# Redesigning a nanobody against a carrier domain, one replacement at a time

The target is a carrier domain-containing protein from the bacterium *Actinopolyspora erythraea*, and the chain shown may be only one domain of it. Carrier domains generally hold chemical intermediates and present them to partner enzymes.

Target sequence: MPPEPVEDATPGPMAGQDRESLEREIISLYANELDYPEEIVTADADLEADLGMESMERTDLFLQVAEKYDITEQVKGMEVRNYPTIGDIAALVAEHVT

The starting binder is a nanobody, a single antibody domain that contacts its target mainly through loops called CDRs.

Starting nanobody sequence: QVQLQESGGGLVQAGGSLRLSCAKSGRTRGVSNMGWFRQAPGKEREFVAAIRLSDGSTNYADSVKGRFTILRDKGMNTAYLQMNSLEPEDTAVYYCAAIYYLETSGVEIPFWGQGTQVTVSS

Backbone model:
Amino acid sequence: MPPEPVEDATPGPMAGQDRESLEREIISLYANELDYPEEIVTADADLEADLGMESMERTDLFLQVAEKYDITEQVKGMEVRNYPTIGDIAALVAEHVT
Amino acid sequence: QVQLQESGGGLVQAGGSLRLSCAKSGRTRGVSNMGWFRQAPGKEREFVAAIRLSDGSTNYADSVKGRFTILRDKGMNTAYLQMNSLEPEDTAVYYCAAIYYLETSGVEIPFWGQGTQVTVSS
């Protein structure tokens, strides 16, 4: 039984923290696989235009992320081009791991 | 992380020439430009020259145009700064920069070397 809410005594930053932690993990995965400094691989960087990823490379890393977070079935049929940034991918992952 | 190693600095008399080199290594994927900046004692770091690695196009500060030439090797891992007709005002620490350009935001993110001293005596 949750305790009676004391106004924002348990603020819902858990999703925000989970999102930030998840985003950092995915950034590190992409930076490592692409051989980029992490400073360049930001959540807002475009995987194709900014990071130079080709279609096959984007698909391969997308599938690696899906496998890492055990969401392969949940994202089956989704098109990688609809998730042009790491931020978009992290949001997608967060929707399916909660 | 991209790593930059400058070399070629030293003492040279006015009117002389010097060639600086900068090699990038480590995580070098995505570096779009290499360039040189300099900082004289008590002054802010200022742009000197840059070269785009993909097509070799160059850009120079007005103060060095016609005297300095930036070049790249065919492997695109090394940039050179040929400095001719050196003046005492060129005395500074010269910093190599590896520059990432994020097209969608227009943001440039520079990574710096440790610098090499160039001293021009009169």

Nobody has made these nanobodies or tried them in the laboratory: the structures are models, and every effect on binding is a prediction. Both chains are numbered sequentially from their first residue.

The site on the target combines helix and loop. Asn32, Glu33 and Leu34 lie in a helix that runs into a loop containing Asp35, Tyr36 and Pro37. Glu38, Glu39 and Ile40 are helical again, as is Glu57, while Asp46 and the stretch from Ala49 to Met53 are in loops. The surface is therefore rich in acids, with a greasy patch around Tyr36, Pro37 and Ile40.

The starting nanobody meets it with two loops. In CDR1, Arg27 forms a salt bridge with Asp35 and hydrogen bonds with Asn32 and the backbone of Tyr36, while Arg29 pairs with Glu57 and lies against Leu34 and Tyr36. In CDR3, Tyr100, Ile109 and Phe111 cover Pro37 and Ile40, with Phe111 also touching Glu39. Leu102, Glu103 and Thr104 sit at Asp50. From the framework, Gln1 hydrogen-bonds to Glu39.

Each mutant below carries one new replacement and is compared with the parent, the best design up to that point.

## 1. F111W

This mutant replaces Phe111, in CDR3, with tryptophan. Predicted binding is weaker, and the starting nanobody remains the parent. The phenylalanine lies against the target's Pro37, Glu39 and Ile40. The model cannot place the tryptophan reliably, so no contact can be credited to it. Both side chains are aromatic, so size is the likelier problem: the bulkier ring may not fit the space that phenylalanine fills.

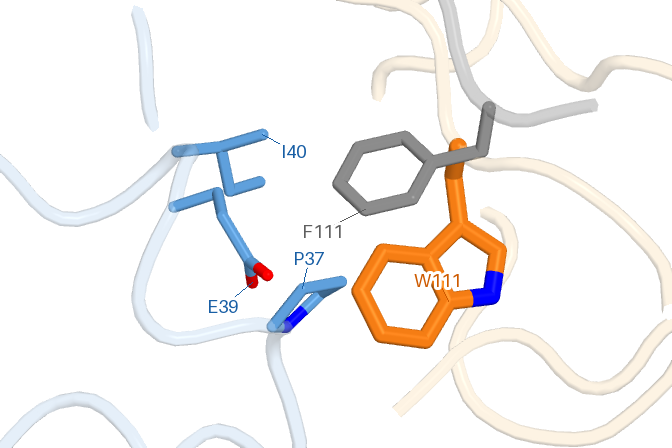
F111W, with the old side chain in gray, the new one in orange and the target's Pro37, Glu39 and Ile40 in blue. Dashes in these pictures mark polar contacts in a single prediction; the text goes by what most predictions agree on, which may be fewer bonds.

## 2. Y100S

Here Tyr100, also in CDR3, becomes serine. The mutant is predicted to bind worse, and the parent is unchanged. The tyrosine rests on the target's Pro37 and Ile40, two nonpolar residues. Serine's modelled position is too uncertain to assign contacts. Its side chain is small and polar, so it probably cannot replace the broad surface that an aromatic ring offers to this patch.

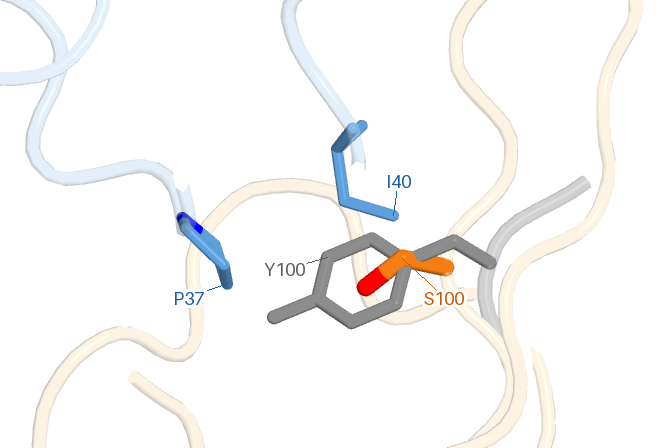
Y100S, laid onto the earlier design's pose, near the target's Pro37 and Ile40.

## 3. R27Y

The replacement moves to CDR1, where Arg27 becomes tyrosine. It is expected to hurt binding, so the arginine stays. Arg27 is busy in the parent: it has a salt bridge with the target's Asp35, hydrogen bonds with Asn32 and the backbone of Tyr36, and packing against Asp35 and Tyr36. The tyrosine has no trustworthy placement. It is also uncharged, so it cannot restore the salt bridge, which plausibly accounts for much of the loss.

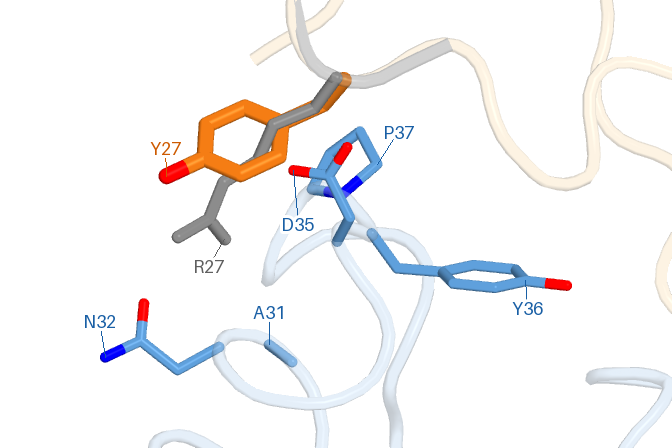
R27Y, laid onto the earlier design's pose, with the target's Ala31, Asn32, Asp35, Tyr36 and Pro37.

## 4. T28N

Next door in CDR1, Thr28 is replaced by asparagine. Predicted binding is far stronger, and T28N is carried forward in the new parent. The direct contacts do not explain why. Thr28 only grazes the target's Asp35, and Asn28 has no lasting contact at all. The visible gain is elsewhere: the nanobody's Val2, in the framework, now lies against Asp35, Tyr36 and Pro37. The replacement may act indirectly, by letting the nanobody settle differently, but that is an inference.

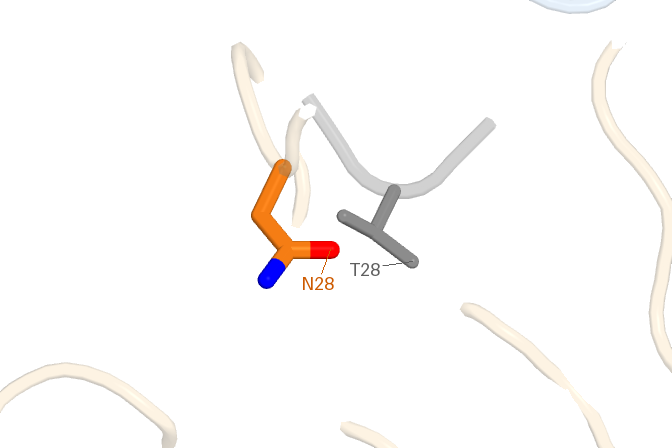
T28N in close-up, where no target residue is near enough to be drawn.

## 5. R27K

Arg27 is now replaced by lysine. Predicted binding is about the same, and without an improvement the parent keeps its arginine. In this parent, Arg27 has a salt bridge with the target's Asp35, its side chain hydrogen-bonds to the backbone of Glu33, and its own backbone hydrogen-bonds to Asp35. Lys27 keeps the backbone bond and the packing on Asp35 but shows neither the salt bridge nor the link to Glu33. Lysine is still positively charged, and attraction to this acidic surface may be enough to compensate.

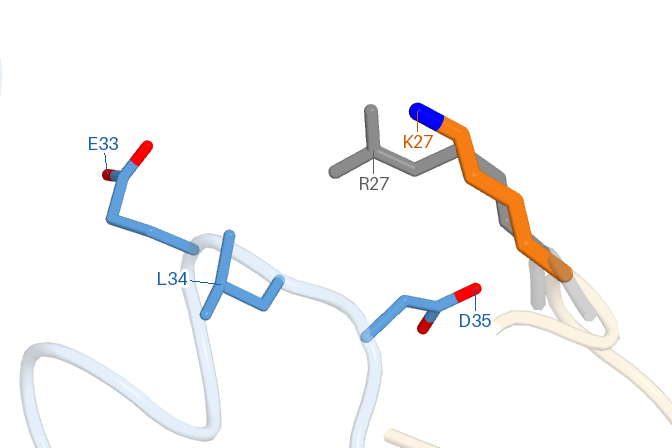
R27K beside the target's Glu33, Leu34 and Asp35.

## 6. Y100N

Tyr100 is tested again, this time as asparagine. The mutant is predicted to bind much worse, and the tyrosine is kept. In the current parent, Tyr100 covers the target's Tyr36 as well as Pro37 and Ile40. Asparagine cannot be positioned with confidence. Like serine before it, it is polar and lacks a ring, a poor match for a largely nonpolar patch.

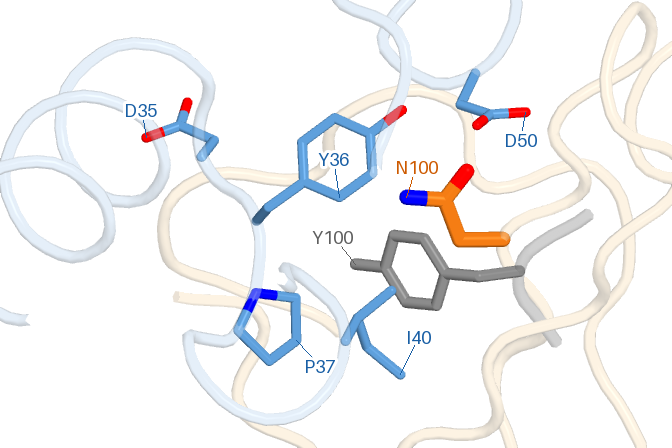
Y100N, laid onto the earlier design's pose, with the target's Asp35, Tyr36, Pro37, Ile40 and Asp50.

## 7. G26A

Gly26, at the start of CDR1, becomes alanine. This is predicted to weaken binding, and the glycine remains. Gly26 makes only marginal contact with the target's Asp35, whereas Ala26 packs against it. That gain comes with a cost, because the neighboring Arg27 loses both its backbone hydrogen bond to Asp35 and its packing there. Even one added methyl group may crowd the position and disturb the more valuable arginine.

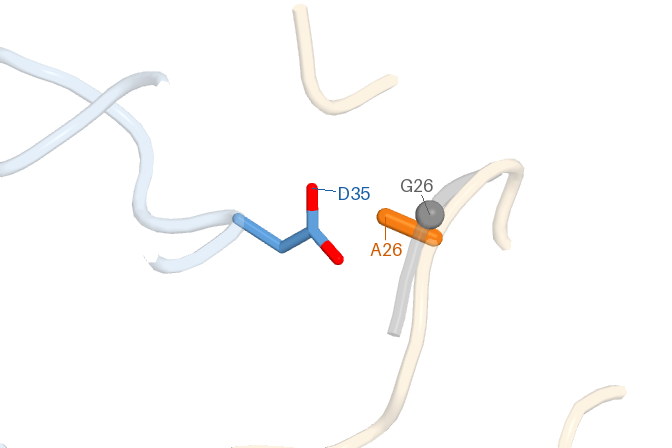
G26A next to the target's Asp35.

## 8. F111M

Phe111 becomes methionine. Predicted binding is far weaker, so the parent stands. Met111 still touches the target's Pro37 and Glu39, just as the phenylalanine does. The losses lie at a distance: Val2 no longer packs on Asp35 or Tyr36, and Arg27 loses its salt bridge with Asp35. Methionine is nonpolar but flexible and not aromatic, so it may hold the surrounding arrangement less firmly than a rigid ring.

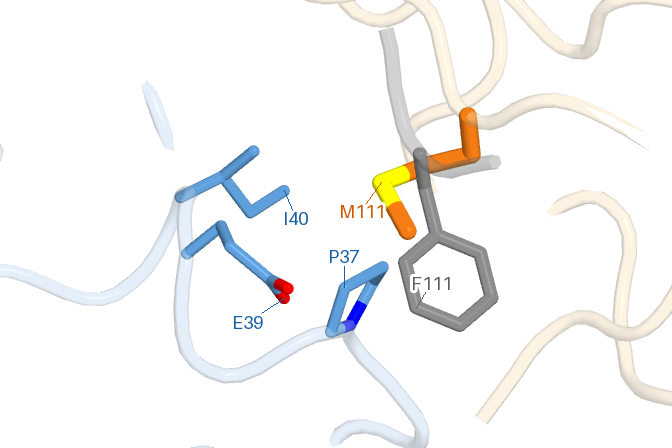
F111M with the target's Pro37, Glu39 and Ile40.

## 9. G26E

At Gly26, the replacement is now glutamate. Binding is predicted to be much worse, and the glycine is retained. The parent's glycine brushes the target's Asp35, while the glutamate has no dependable modelled position. The likely difficulty is charge: this adds an acid beside an acid, where repulsion is expected, on top of more bulk than the alanine that also did poorly here.

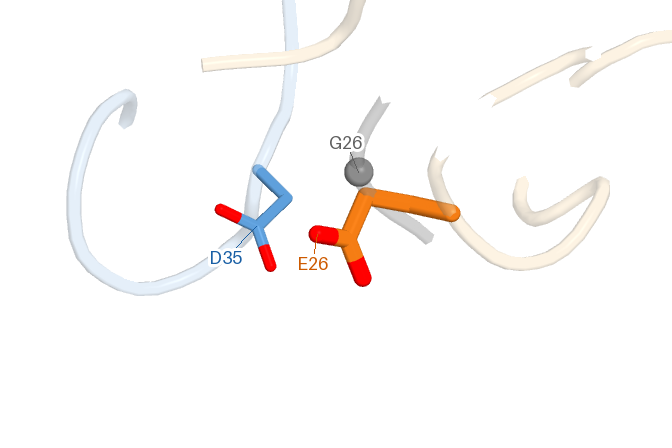
G26E near the target's Asp35.

## 10. G30N

Gly30, further along CDR1, is replaced by asparagine. The change is expected to hurt binding badly, and it is not adopted. Gly30 comes close to the target's Tyr36 without making a substantial contact. The model gives Asn30 no settled position. Glycine has no side chain, so any replacement needs extra room, and this tight spot may not offer it.

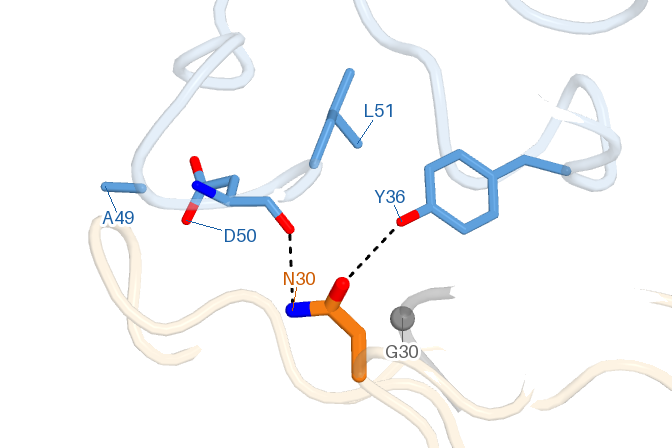
G30N with the target's Tyr36, Ala49, Asp50 and Leu51.

## 11. F111N

Phe111 is swapped for asparagine. The mutant is predicted to bind far worse than the parent, which is unchanged. Asn111 keeps the contact with the target's Pro37 but loses the one with Glu39. A short, polar side chain gives proline much less nonpolar surface to pack against than a phenyl ring does, which is a reasonable explanation for the drop.

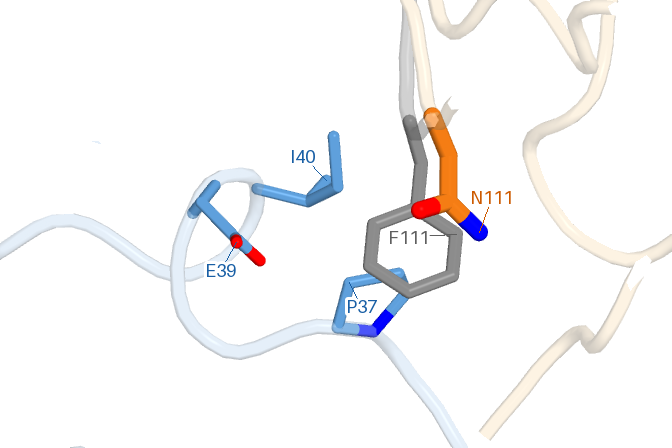
F111N with the target's Pro37, Glu39 and Ile40.

## 12. F111L

Leucine now takes the place of Phe111. Predicted binding again falls sharply, and the phenylalanine stays. Leu111 touches the target's Pro37 but not Glu39. Elsewhere, the backbone of Gly30 gains a hydrogen bond to Tyr36, while Arg29 loses its packing on Leu34 and its side-chain hydrogen bond to the backbone of Gly52. Leucine is nonpolar, so greasiness alone seems insufficient at this position; the flat aromatic ring appears to matter too.

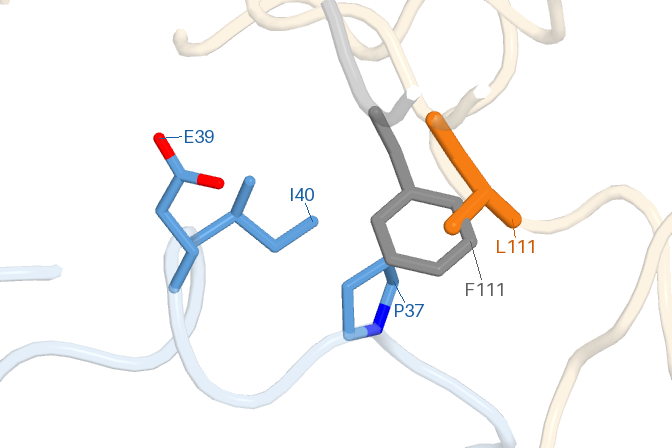
F111L with the target's Pro37, Glu39 and Ile40.

## 13. F111K

Phe111 becomes lysine. This mutant too is predicted to bind much worse, leaving the parent as it was. Lys111 packs on the target's Pro37, but contact with Glu39 is gone despite their opposite charges. At the nanobody's front end, Gln1 takes over from Val2: it packs on Tyr36 and Pro37 and its backbone hydrogen-bonds to Asp35, while Val2 loses all three of its contacts. A positive charge evidently does not make up for the missing ring in the model.

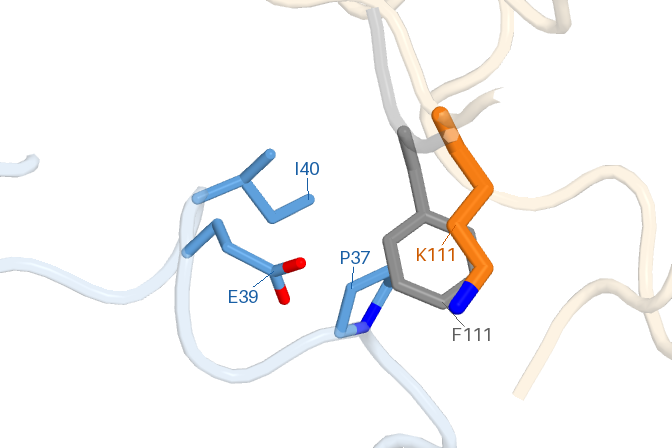
F111K with the target's Pro37, Glu39 and Ile40.

## 14. E103P

In CDR3, Glu103 is replaced by proline. Predicted binding is stronger, and E103P joins T28N in the parent. The glutamate's contribution is a hydrogen bond from its backbone to the target's Asp50. Pro103 gives that up and instead packs on Ala49 and Asp50. The replacement also removes a negative charge from beside an aspartate, and relief from that repulsion probably helps.

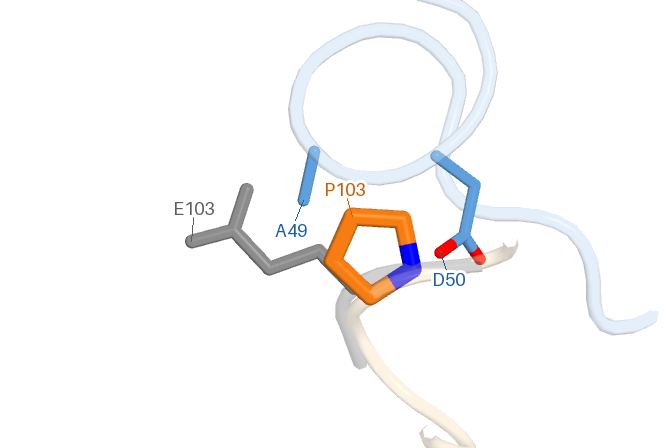
E103P with the target's Ala49 and Asp50.

## 15. G30M

Gly30 is now replaced by methionine. Predicted binding is much weaker, and the glycine is kept. Met30 does find partners, packing on the target's Asp50 and Leu51. Meanwhile Arg27 is rearranged: it gains packing on Leu34 and Tyr36 and a backbone-to-backbone hydrogen bond with Asp35, but loses its salt bridge with Asp35 and its side-chain bond to the backbone of Glu33. As with asparagine, the added bulk probably costs more than its new contacts return.

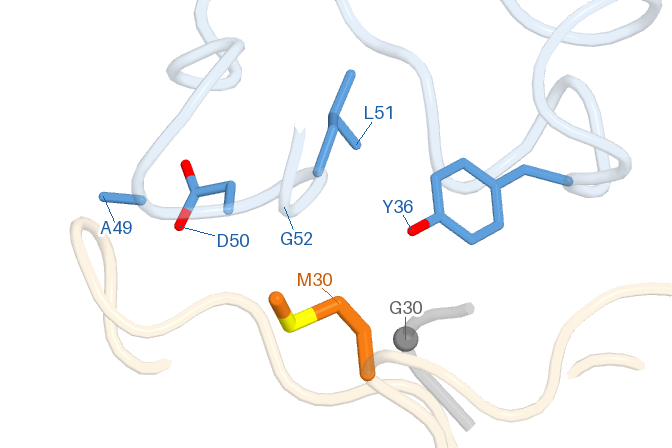
G30M with the target's Tyr36, Ala49, Asp50, Leu51 and Gly52.

## 16. L102F

Leu102, in CDR3, becomes phenylalanine. The mutant is predicted to bind better, and L102F is carried forward alongside T28N and E103P. The leucine packs only on the target's Asp50. Phe102 keeps that contact and adds Tyr36 and Ile40, while nearby Thr104 gains packing on Asp46. The larger aromatic side chain likely helps by covering more of the greasy patch.

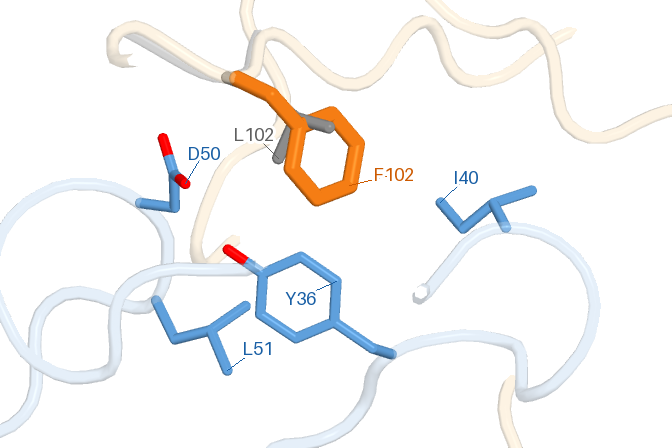
L102F with the target's Tyr36, Ile40, Asp50 and Leu51.

## 17. Y100F

Tyr100 is replaced by phenylalanine, which removes a single hydroxyl group. Binding is predicted to be far worse, and the tyrosine stays. Phe100 still packs on the target's Tyr36, Pro37 and Ile40, exactly as the tyrosine does. What disappears is Thr104's packing on Asp46 and Asp50. The hydroxyl seems to matter, but the parent shows no hydrogen bond from it to the target, so the contacts leave the size of the drop unexplained.

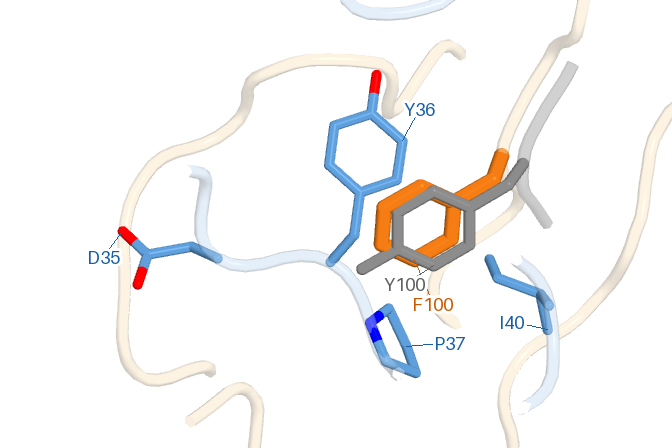
Y100F with the target's Asp35, Tyr36, Pro37 and Ile40.

## The best design

The best design overall is the parent that carries T28N, E103P and L102F, and its predicted binding is far stronger than that of the starting nanobody.

Final nanobody sequence: QVQLQESGGGLVQAGGSLRLSCAKSGRNRGVSNMGWFRQAPGKEREFVAAIRLSDGSTNYADSVKGRFTILRDKGMNTAYLQMNSLEPEDTAVYYCAAIYYFPTSGVEIPFWGQGTQVTVSS

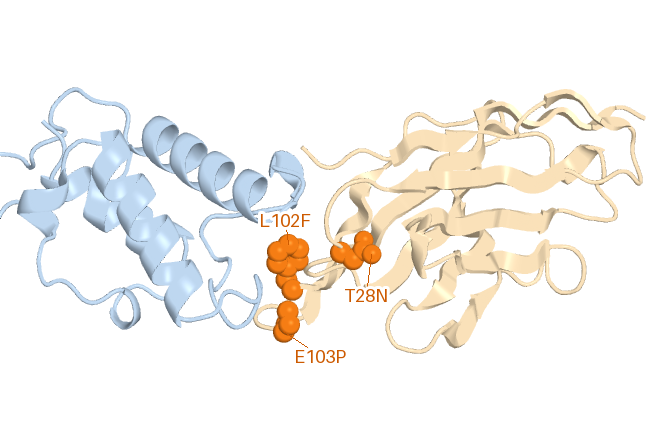
The whole final complex, with the target in pale blue, the nanobody in pale orange and the side chains changed from the start as orange spheres.

## What this target wants from a binder

The predictions favor a binder that joins a positively charged CDR1 to an aromatic CDR3. At position 27 the need is for a basic side chain, to face the target's Asp35. Arginine and lysine are predicted to perform about equally, while tyrosine does worse. Arg29 was never replaced, but its contacts with Glu57, Leu34 and the backbone of Leu51 and Gly52 suggest that it is worth keeping.

Around Tyr36, Pro37 and Ile40, the predictions favor rings, each of a particular kind. Position 111 wants phenylalanine: a larger ring, nonpolar chains without a ring, a polar chain and a charged one are all predicted to be worse. Position 100 wants tyrosine, including its hydroxyl, for reasons the model does not reveal. Position 102 does better with phenylalanine than with leucine.

Near Asp50, proline at 103 is preferred to glutamate, which fits a general caution against placing acids beside this acidic surface. Glutamate at position 26 points the same way, though its size may also contribute. Positions 26 and 30 are best left as glycine, since every side chain tried there is predicted to weaken binding, even when it gains contacts of its own.

Asparagine at 28 brings a large predicted benefit without touching the target steadily, so it is a result to use with care rather than a rule to generalize. The broader lesson is that counting a new residue's own contacts is not enough: several replacements keep or gain them while neighboring residues lose theirs, and the predicted binding falls.